Q: The target is a TF-B3 domain-containing protein from cotton (Gossypium), with this sequence: MEMGLEPPPDMPQVFQDCIRDLGGSEIKLVIQKFLQVSDLKSQQNRLSMSLKQIRNPFLNEDEDRMLNAKRQMAVTLVEPCLSVSTVNLAKWSIGSSMSYIINGDYSKVLKNNRDRLKPNAVVQIWSFRIQPNSQLGFALIKVIDGEDGHIIN

The starting design is a 74-residue minibinder: SGERARRLVRFVAALARLLGVRLSPEEQALIERLMAEHPEEAKKFMRALKEVGSPEEFMEAVREFVERAERLSQ

The predicted pose of the binder on its target:
């Protein structure tokens, strides 16, 4: 096996356009993950992002201090359906590890996007900064369908 | 079945592309054959792929699968 490297695909243009219309910039891929059942239970109302799976740092120093002090912050979210909403970001201990958690109105995001957010789907979360205050935003993008993920179980 | 292996290798190729890993048609054919011949190794491989977060981790998972499956074919 002599597998090579090549540039990964860019964020889909419709998401780039949405982020630009919000005044967003500094777009970075934060995580690519398989959705787990726990990410999809409305009662748990959270999407977890394991620190081990984070591809790029996305917080500034003040935000990092806030989350380490167990405070939550509001984040603009571009949903898979391109609706724009507000969710919360927190940092939790889960077992012996740490995760960033999207919560707040996340269960509403699940309701709005049931056709895309399914078990074993692969999603990406991208971060961006909204000017003039450099407010943190995320885009949540489905990149592989959950039906394809079903065959891997 | 061969149909299941074909679907799985399409998924593996899709994940490779998203991570920026090039899998040649020859490499995909090898992976497909080994998955069809060794279903228990294919299951381990797919579970490992759920944990990869980088091109390097993906490539290591593929190499490990191919090495184990080829040894079992001897």

Where does it sit?

A: Its four helices and their loops meet the target's N-terminal tail, a strand surface around target F34, V122 and I144, and the target's C-terminal tail. All structures here, and all verdicts on binding, are computed rather than measured.

Q: Taking that design as the parent sequence, what does R4V+E27R+M46I do?

A: Binder R4 hydrogen-bonds to the backbone of target I151, and binder M46 rests against target I152. Binder E27 touches target M1 and bonds to the backbone of target E2. The mutant is predicted to bind far worse. It has no reliable pose, so contacts cannot show which mutation is responsible.

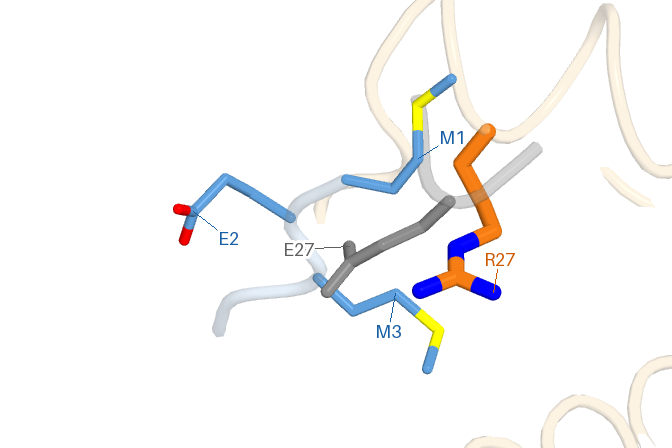
E27R near target M1, E2 and M3, with the old side chain gray, the new one orange and target residues blue. Only one of the repeated predictions is pictured each time, with dashes for its possible hydrogen bonds; only those that persist from model to model count as bonds in the text.

Q: And G20N+R22K?

A: These binder loop residues form backbone hydrogen bonds with target E6 and G4, respectively, and R22 adds a salt bridge to target E6. The pair comes out far behind in the prediction, with no dependable placement. The loop may need glycine's flexibility, arginine's reach, or both.

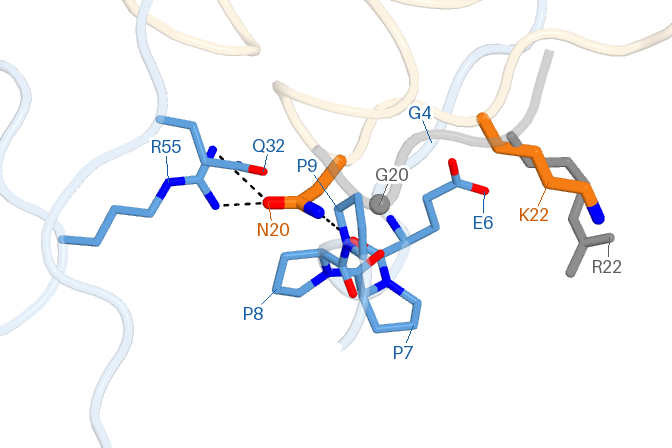
G20N and R22K beside target G4, E6 and P7 to P9.

Q: What about F11G+L30F+R63P?

A: Binder F11 lies against target F34, V122, I144 and I152, while binder L30 grazes target M1 and binder R63 contacts target M3. This is expected to reduce affinity sharply, and the pose is uncertain. Glycine strips away a hydrophobic side chain and proline may distort helix 4, either of which could contribute.

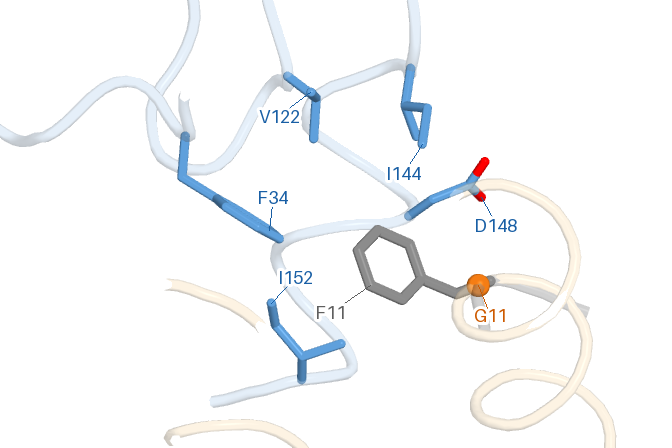
F11G, laid onto the parent's pose, near target F34, V122, I144 and I152.

Q: How does R17W+R22H fare?

A: Binder R17 leans on target P9, and binder R22 holds target G4 and E6. The mutant badly underperforms in silico, without a trustworthy pose. Histidine, shorter and mostly neutral, may be a poor substitute beside the acidic target E6, though the bulky tryptophan could also matter.

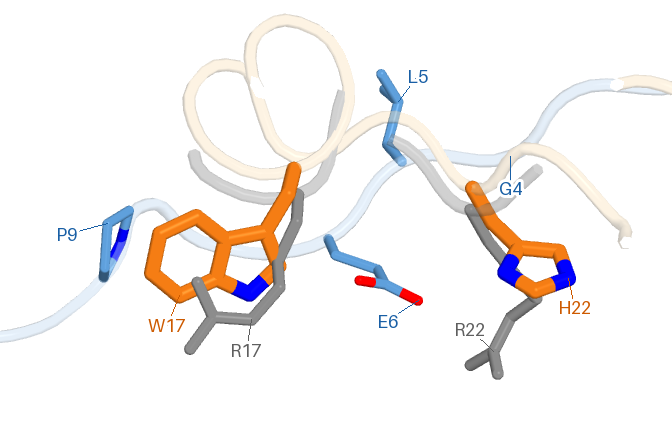
R22H and R17W with target G4, L5, E6 and P9.

Q: What happens with L8F+L18G?

A: Binder L8 contacts target I151 and I152, and binder L18 contacts target Q32, V143 and I144. Predicted binding is about unchanged, so the parent sequence stays. F8 keeps the same partners, while G18 only brushes the target. Binder L15 now reaches target F34, and binder L19 and P55 engage target R55, which may compensate.

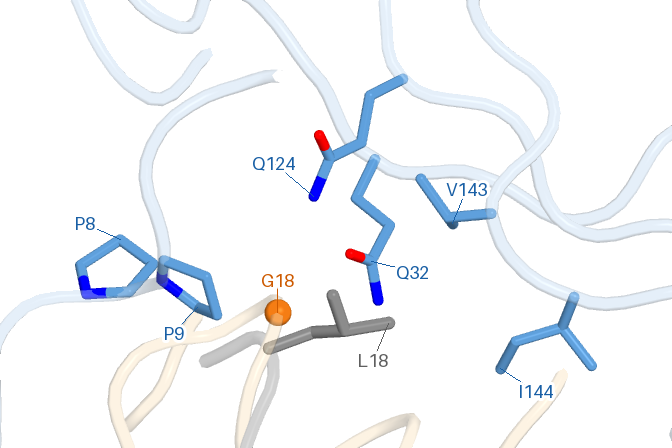
L18G near target Q32, Q124, V143 and I144.

Q: And S54T+V66A?

A: Binder S54 has no lasting target contact, and binder V66 touches target M1. The mutant comes out level in the prediction and is not kept. Neither new residue holds the target, but binder L30 and V62 pick up target M1, suggesting that this methionine can change partners.

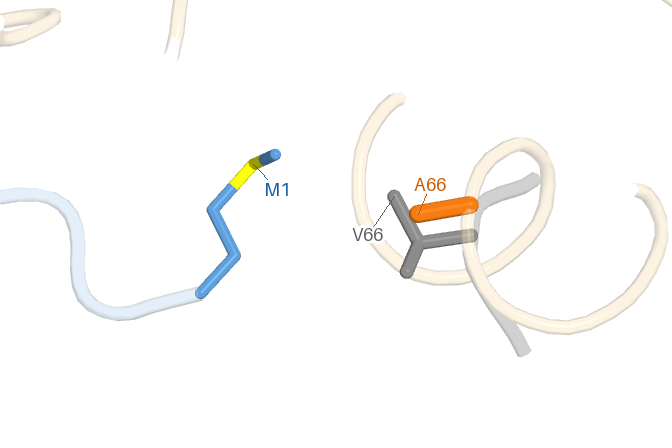
V66A beside target M1.

Q: What does L15F+K50L+V62S give?

A: Binder L15 skims target Q32 and I144, and binder V62 meets target M3. Binder K50 lies along target F34 and I152 and hydrogen-bonds to target N120 and N153. The combination is predicted to impair binding. F15 gains contact with target F34, V122 and I144, and S62 still meets target M3. L50 keeps the packing but loses both hydrogen bonds, a plausible cost.

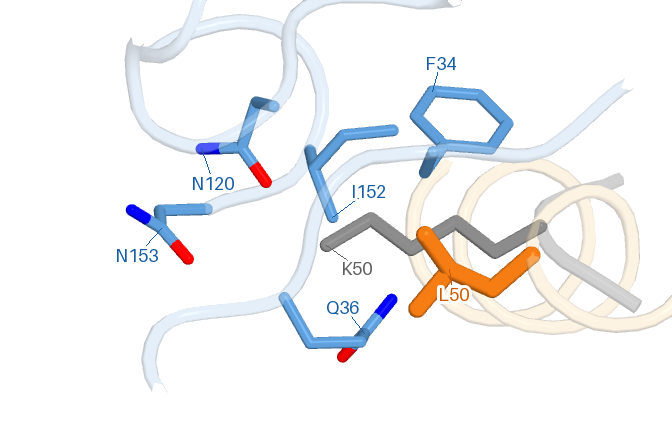
K50L among target F34, N120, I152 and N153.

Q: How about A13R+L18A?

A: Binder A13 makes no steady contact, whereas binder L18 sits on target Q32, V143 and I144. This mutant is predicted to bind worse. R13 finds no partner and A18 makes only glancing contacts. Lost packing may explain it, since the compensating contacts seen in the L18G mutant do not appear.

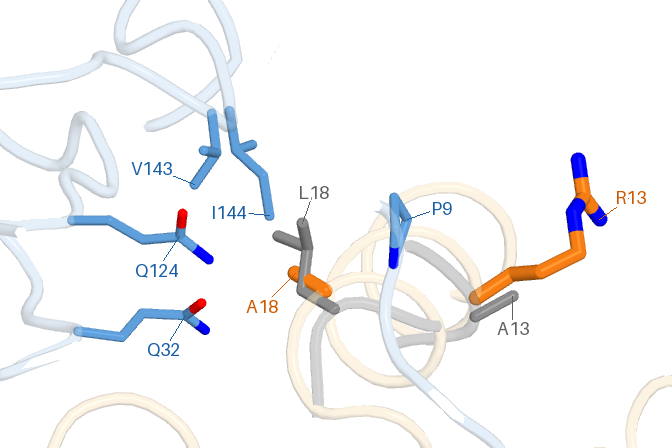
L18A and A13R with target P9, Q32, V143 and I144.

Q: And R4M+G20Y+E51D?

A: Binder R4 and G20 bond to the backbones of target I151 and E6, respectively, and binder E51 just reaches target Q53. The mutant falls far behind in the prediction, with no reliable pose. Earlier mutants altering R4 or G20 fare similarly, so either may matter, but neither is isolated.

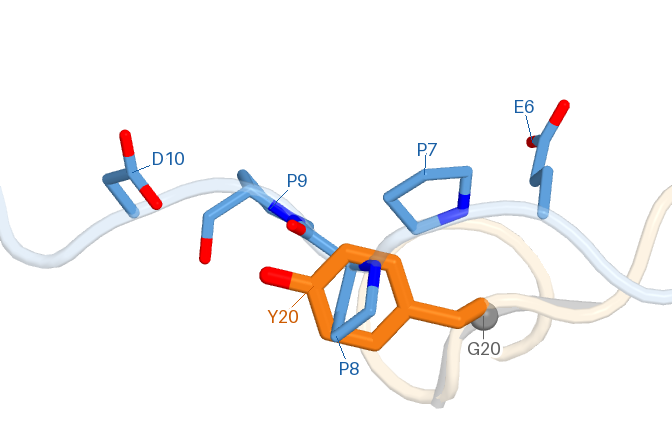
G20Y, laid onto the parent's pose, along target E6 to D10.

Q: What of E27F+K50R?

A: Binder E27 engages target M1 and E2, and binder K50 spans target F34, N120, I152 and N153. The pair is predicted to improve binding and becomes the parent sequence. F27 lies against target E2 and M3, R50 retains target F34 and N120, and binder S24 gains a backbone bond to target E2. Several other contacts with target M1 and M3 disappear. The tail may settle more favorably, but the credit cannot be divided.

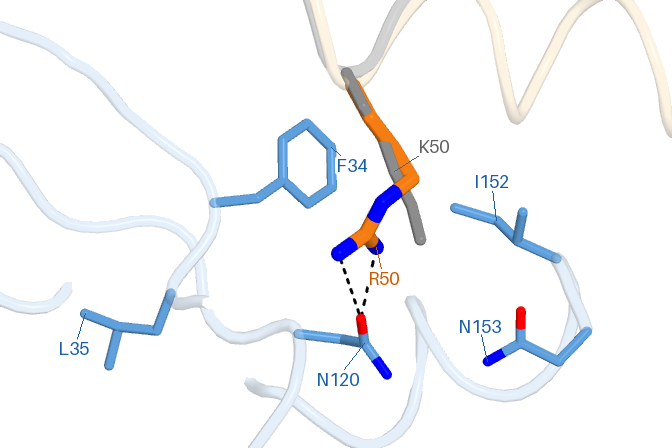
K50R with target F34, L35, N120, I152 and N153.

Q: What does S24R+G53V do on that background?

A: Binder S24 has its backbone bond to target E2, and binder G53 lightly touches target Q53 and R55. Expected affinity hardly moves, and the parent sequence stands. R24 keeps the bond and adds contact with target M1 and E2, while V53 stays peripheral. That backbone bond probably depends little on the side chain.

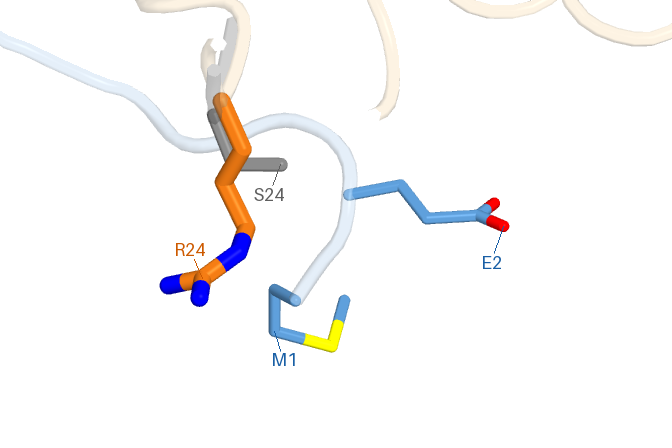
S24R next to target M1 and E2.

Q: And L18A+M59A?

A: Binder L18 covers target Q32, V143 and I144, and binder M59 supports target M3 and L5. The mutant is predicted to bind much worse. A18 shifts to target K33 and bonds through its backbone to target Q32. A59 loses target L5, and binder R17 and R50 lose target P9 and F34, respectively. Trimming two hydrophobic patches at once probably lets the binder slip.

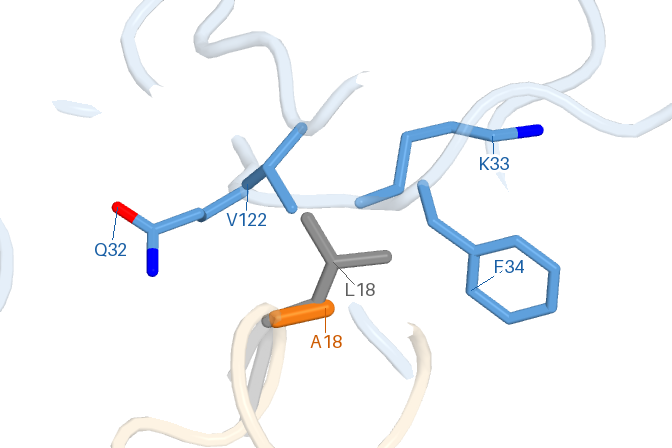
L18A, with the old binder laid onto the new pose, near target Q32, K33, F34 and V122.

Q: How does V21G+V62L do?

A: Binder V21 only skirts target M3 through E6, and binder V62 contacts target M3. The mutant underperforms heavily in silico and cannot be placed with confidence. Glycine might loosen the loop, or leucine might crowd the tail, but the contacts do not settle this.

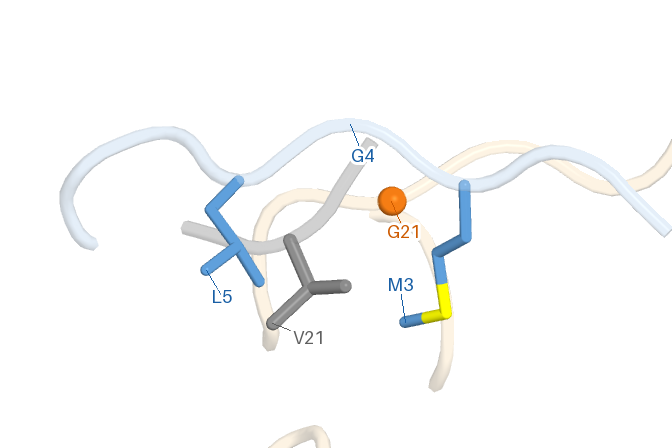
V21G beside target M3, G4 and L5.

Q: What about A14E+L19Y+F27I?

A: Binder A14 grazes target I144, binder L19 grazes target P8, Q32 and R55, and binder F27 rests on target E2 and M3. This set is expected to enhance affinity and is carried forward as the parent sequence. E14 now presses on target I144 and Y19 on target Q32, while I27 keeps target M3. The backbone of binder V52 also bonds to target Q53. The larger side chains at 14 and 19 may close gaps over the strands.

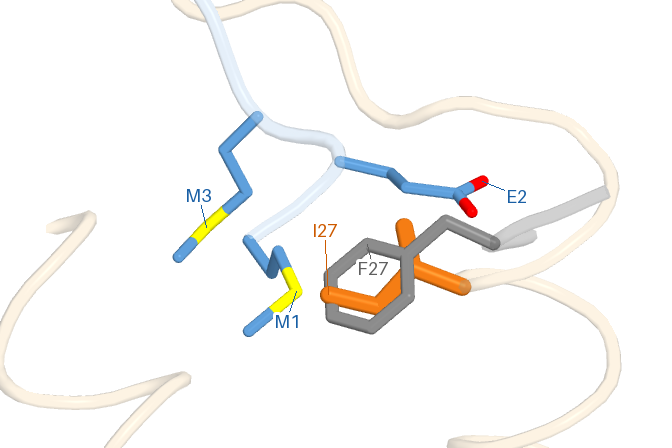
F27I with target M1, E2 and M3.

Q: And F11V+I27E?

A: Binder F11 now contacts target F34 and I144, and binder I27 contacts target M3. The mutant comes out ahead in the prediction and becomes the parent sequence. V11 keeps target F34. The restored E27 touches target M1 and hydrogen-bonds to the backbones of target E2 and M3, and binder R50 gains a bond to the backbone of target L35. A carboxylate suits exposed backbone amides, so it may secure the tail while valine supplies enough hydrophobic contact.

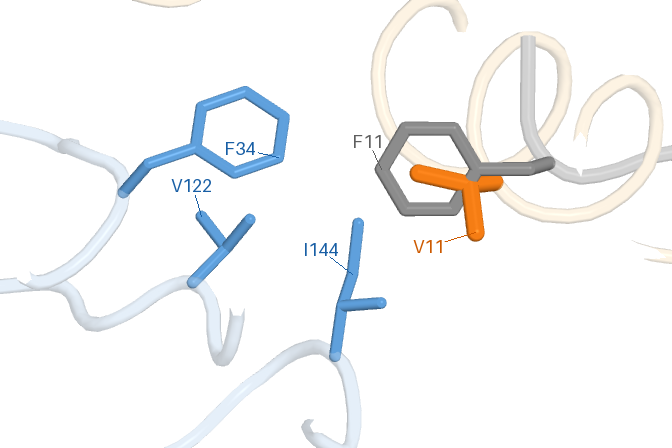
F11V facing target F34, V122 and I144.

Q: What does L18F+R22K do?

A: Binder L18 sits on target V143 and I144, and binder R22 lies along target G4 and E6, with a backbone bond to the former. The pair is predicted to impair binding severely. K22 preserves those contacts, but F18 moves to target L29, I31, Q32 and R55. The ring may not fit leucine's place, although lysine remains suspect because every mutant altering R22 does poorly.

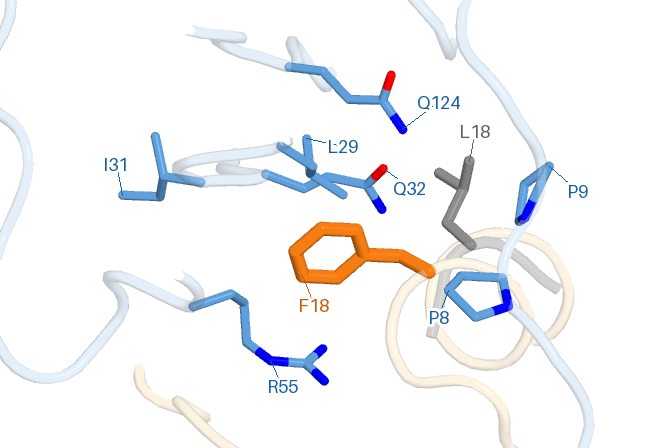
L18F among target L29, I31, Q32 and R55.

Q: Which design is best overall?

A: The one carrying F11V+A14E+L19Y+K50R, with position 27 back at glutamate. It is predicted to bind far better than the start, through a confidently modelled interface: SGERARRLVRVVAELARLYGVRLSPEEQALIERLMAEHPEEAKKFMRALREVGSPEEFMEAVREFVERAERLSQ

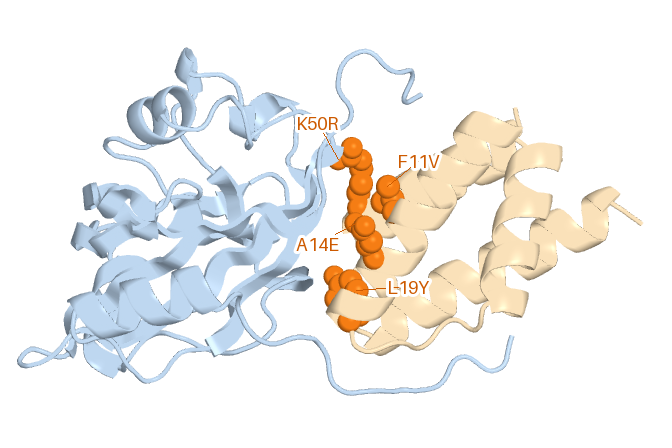
The whole final complex, with the target pale blue, the binder pale orange and side chains that differ from the start as orange spheres.

Q: So what does this target want from a binder?

A: Over target F34, V143 and I144, the predictions favor moderately sized hydrophobic residues, namely binder V11, L15 and L18, flanked by E14 and Y19. At binder 50 they favor a long side chain that donates hydrogen bonds, such as arginine, reaching target F34, L35 and N120. For the target's N-terminal tail, they favor backbone pairing through binder G20 and R22, a carboxylate at 27, and nonpolar support from binder V21, L23, M59 and V62. Binder R4 holds the other tail.

They disfavor mutants that replace binder R4 or residues 20 to 22, or that place glycine at 11, alanine or phenylalanine at 18, leucine at 50 or proline in helix 4. Since every mutant combines mutations, each single-position preference remains an inference.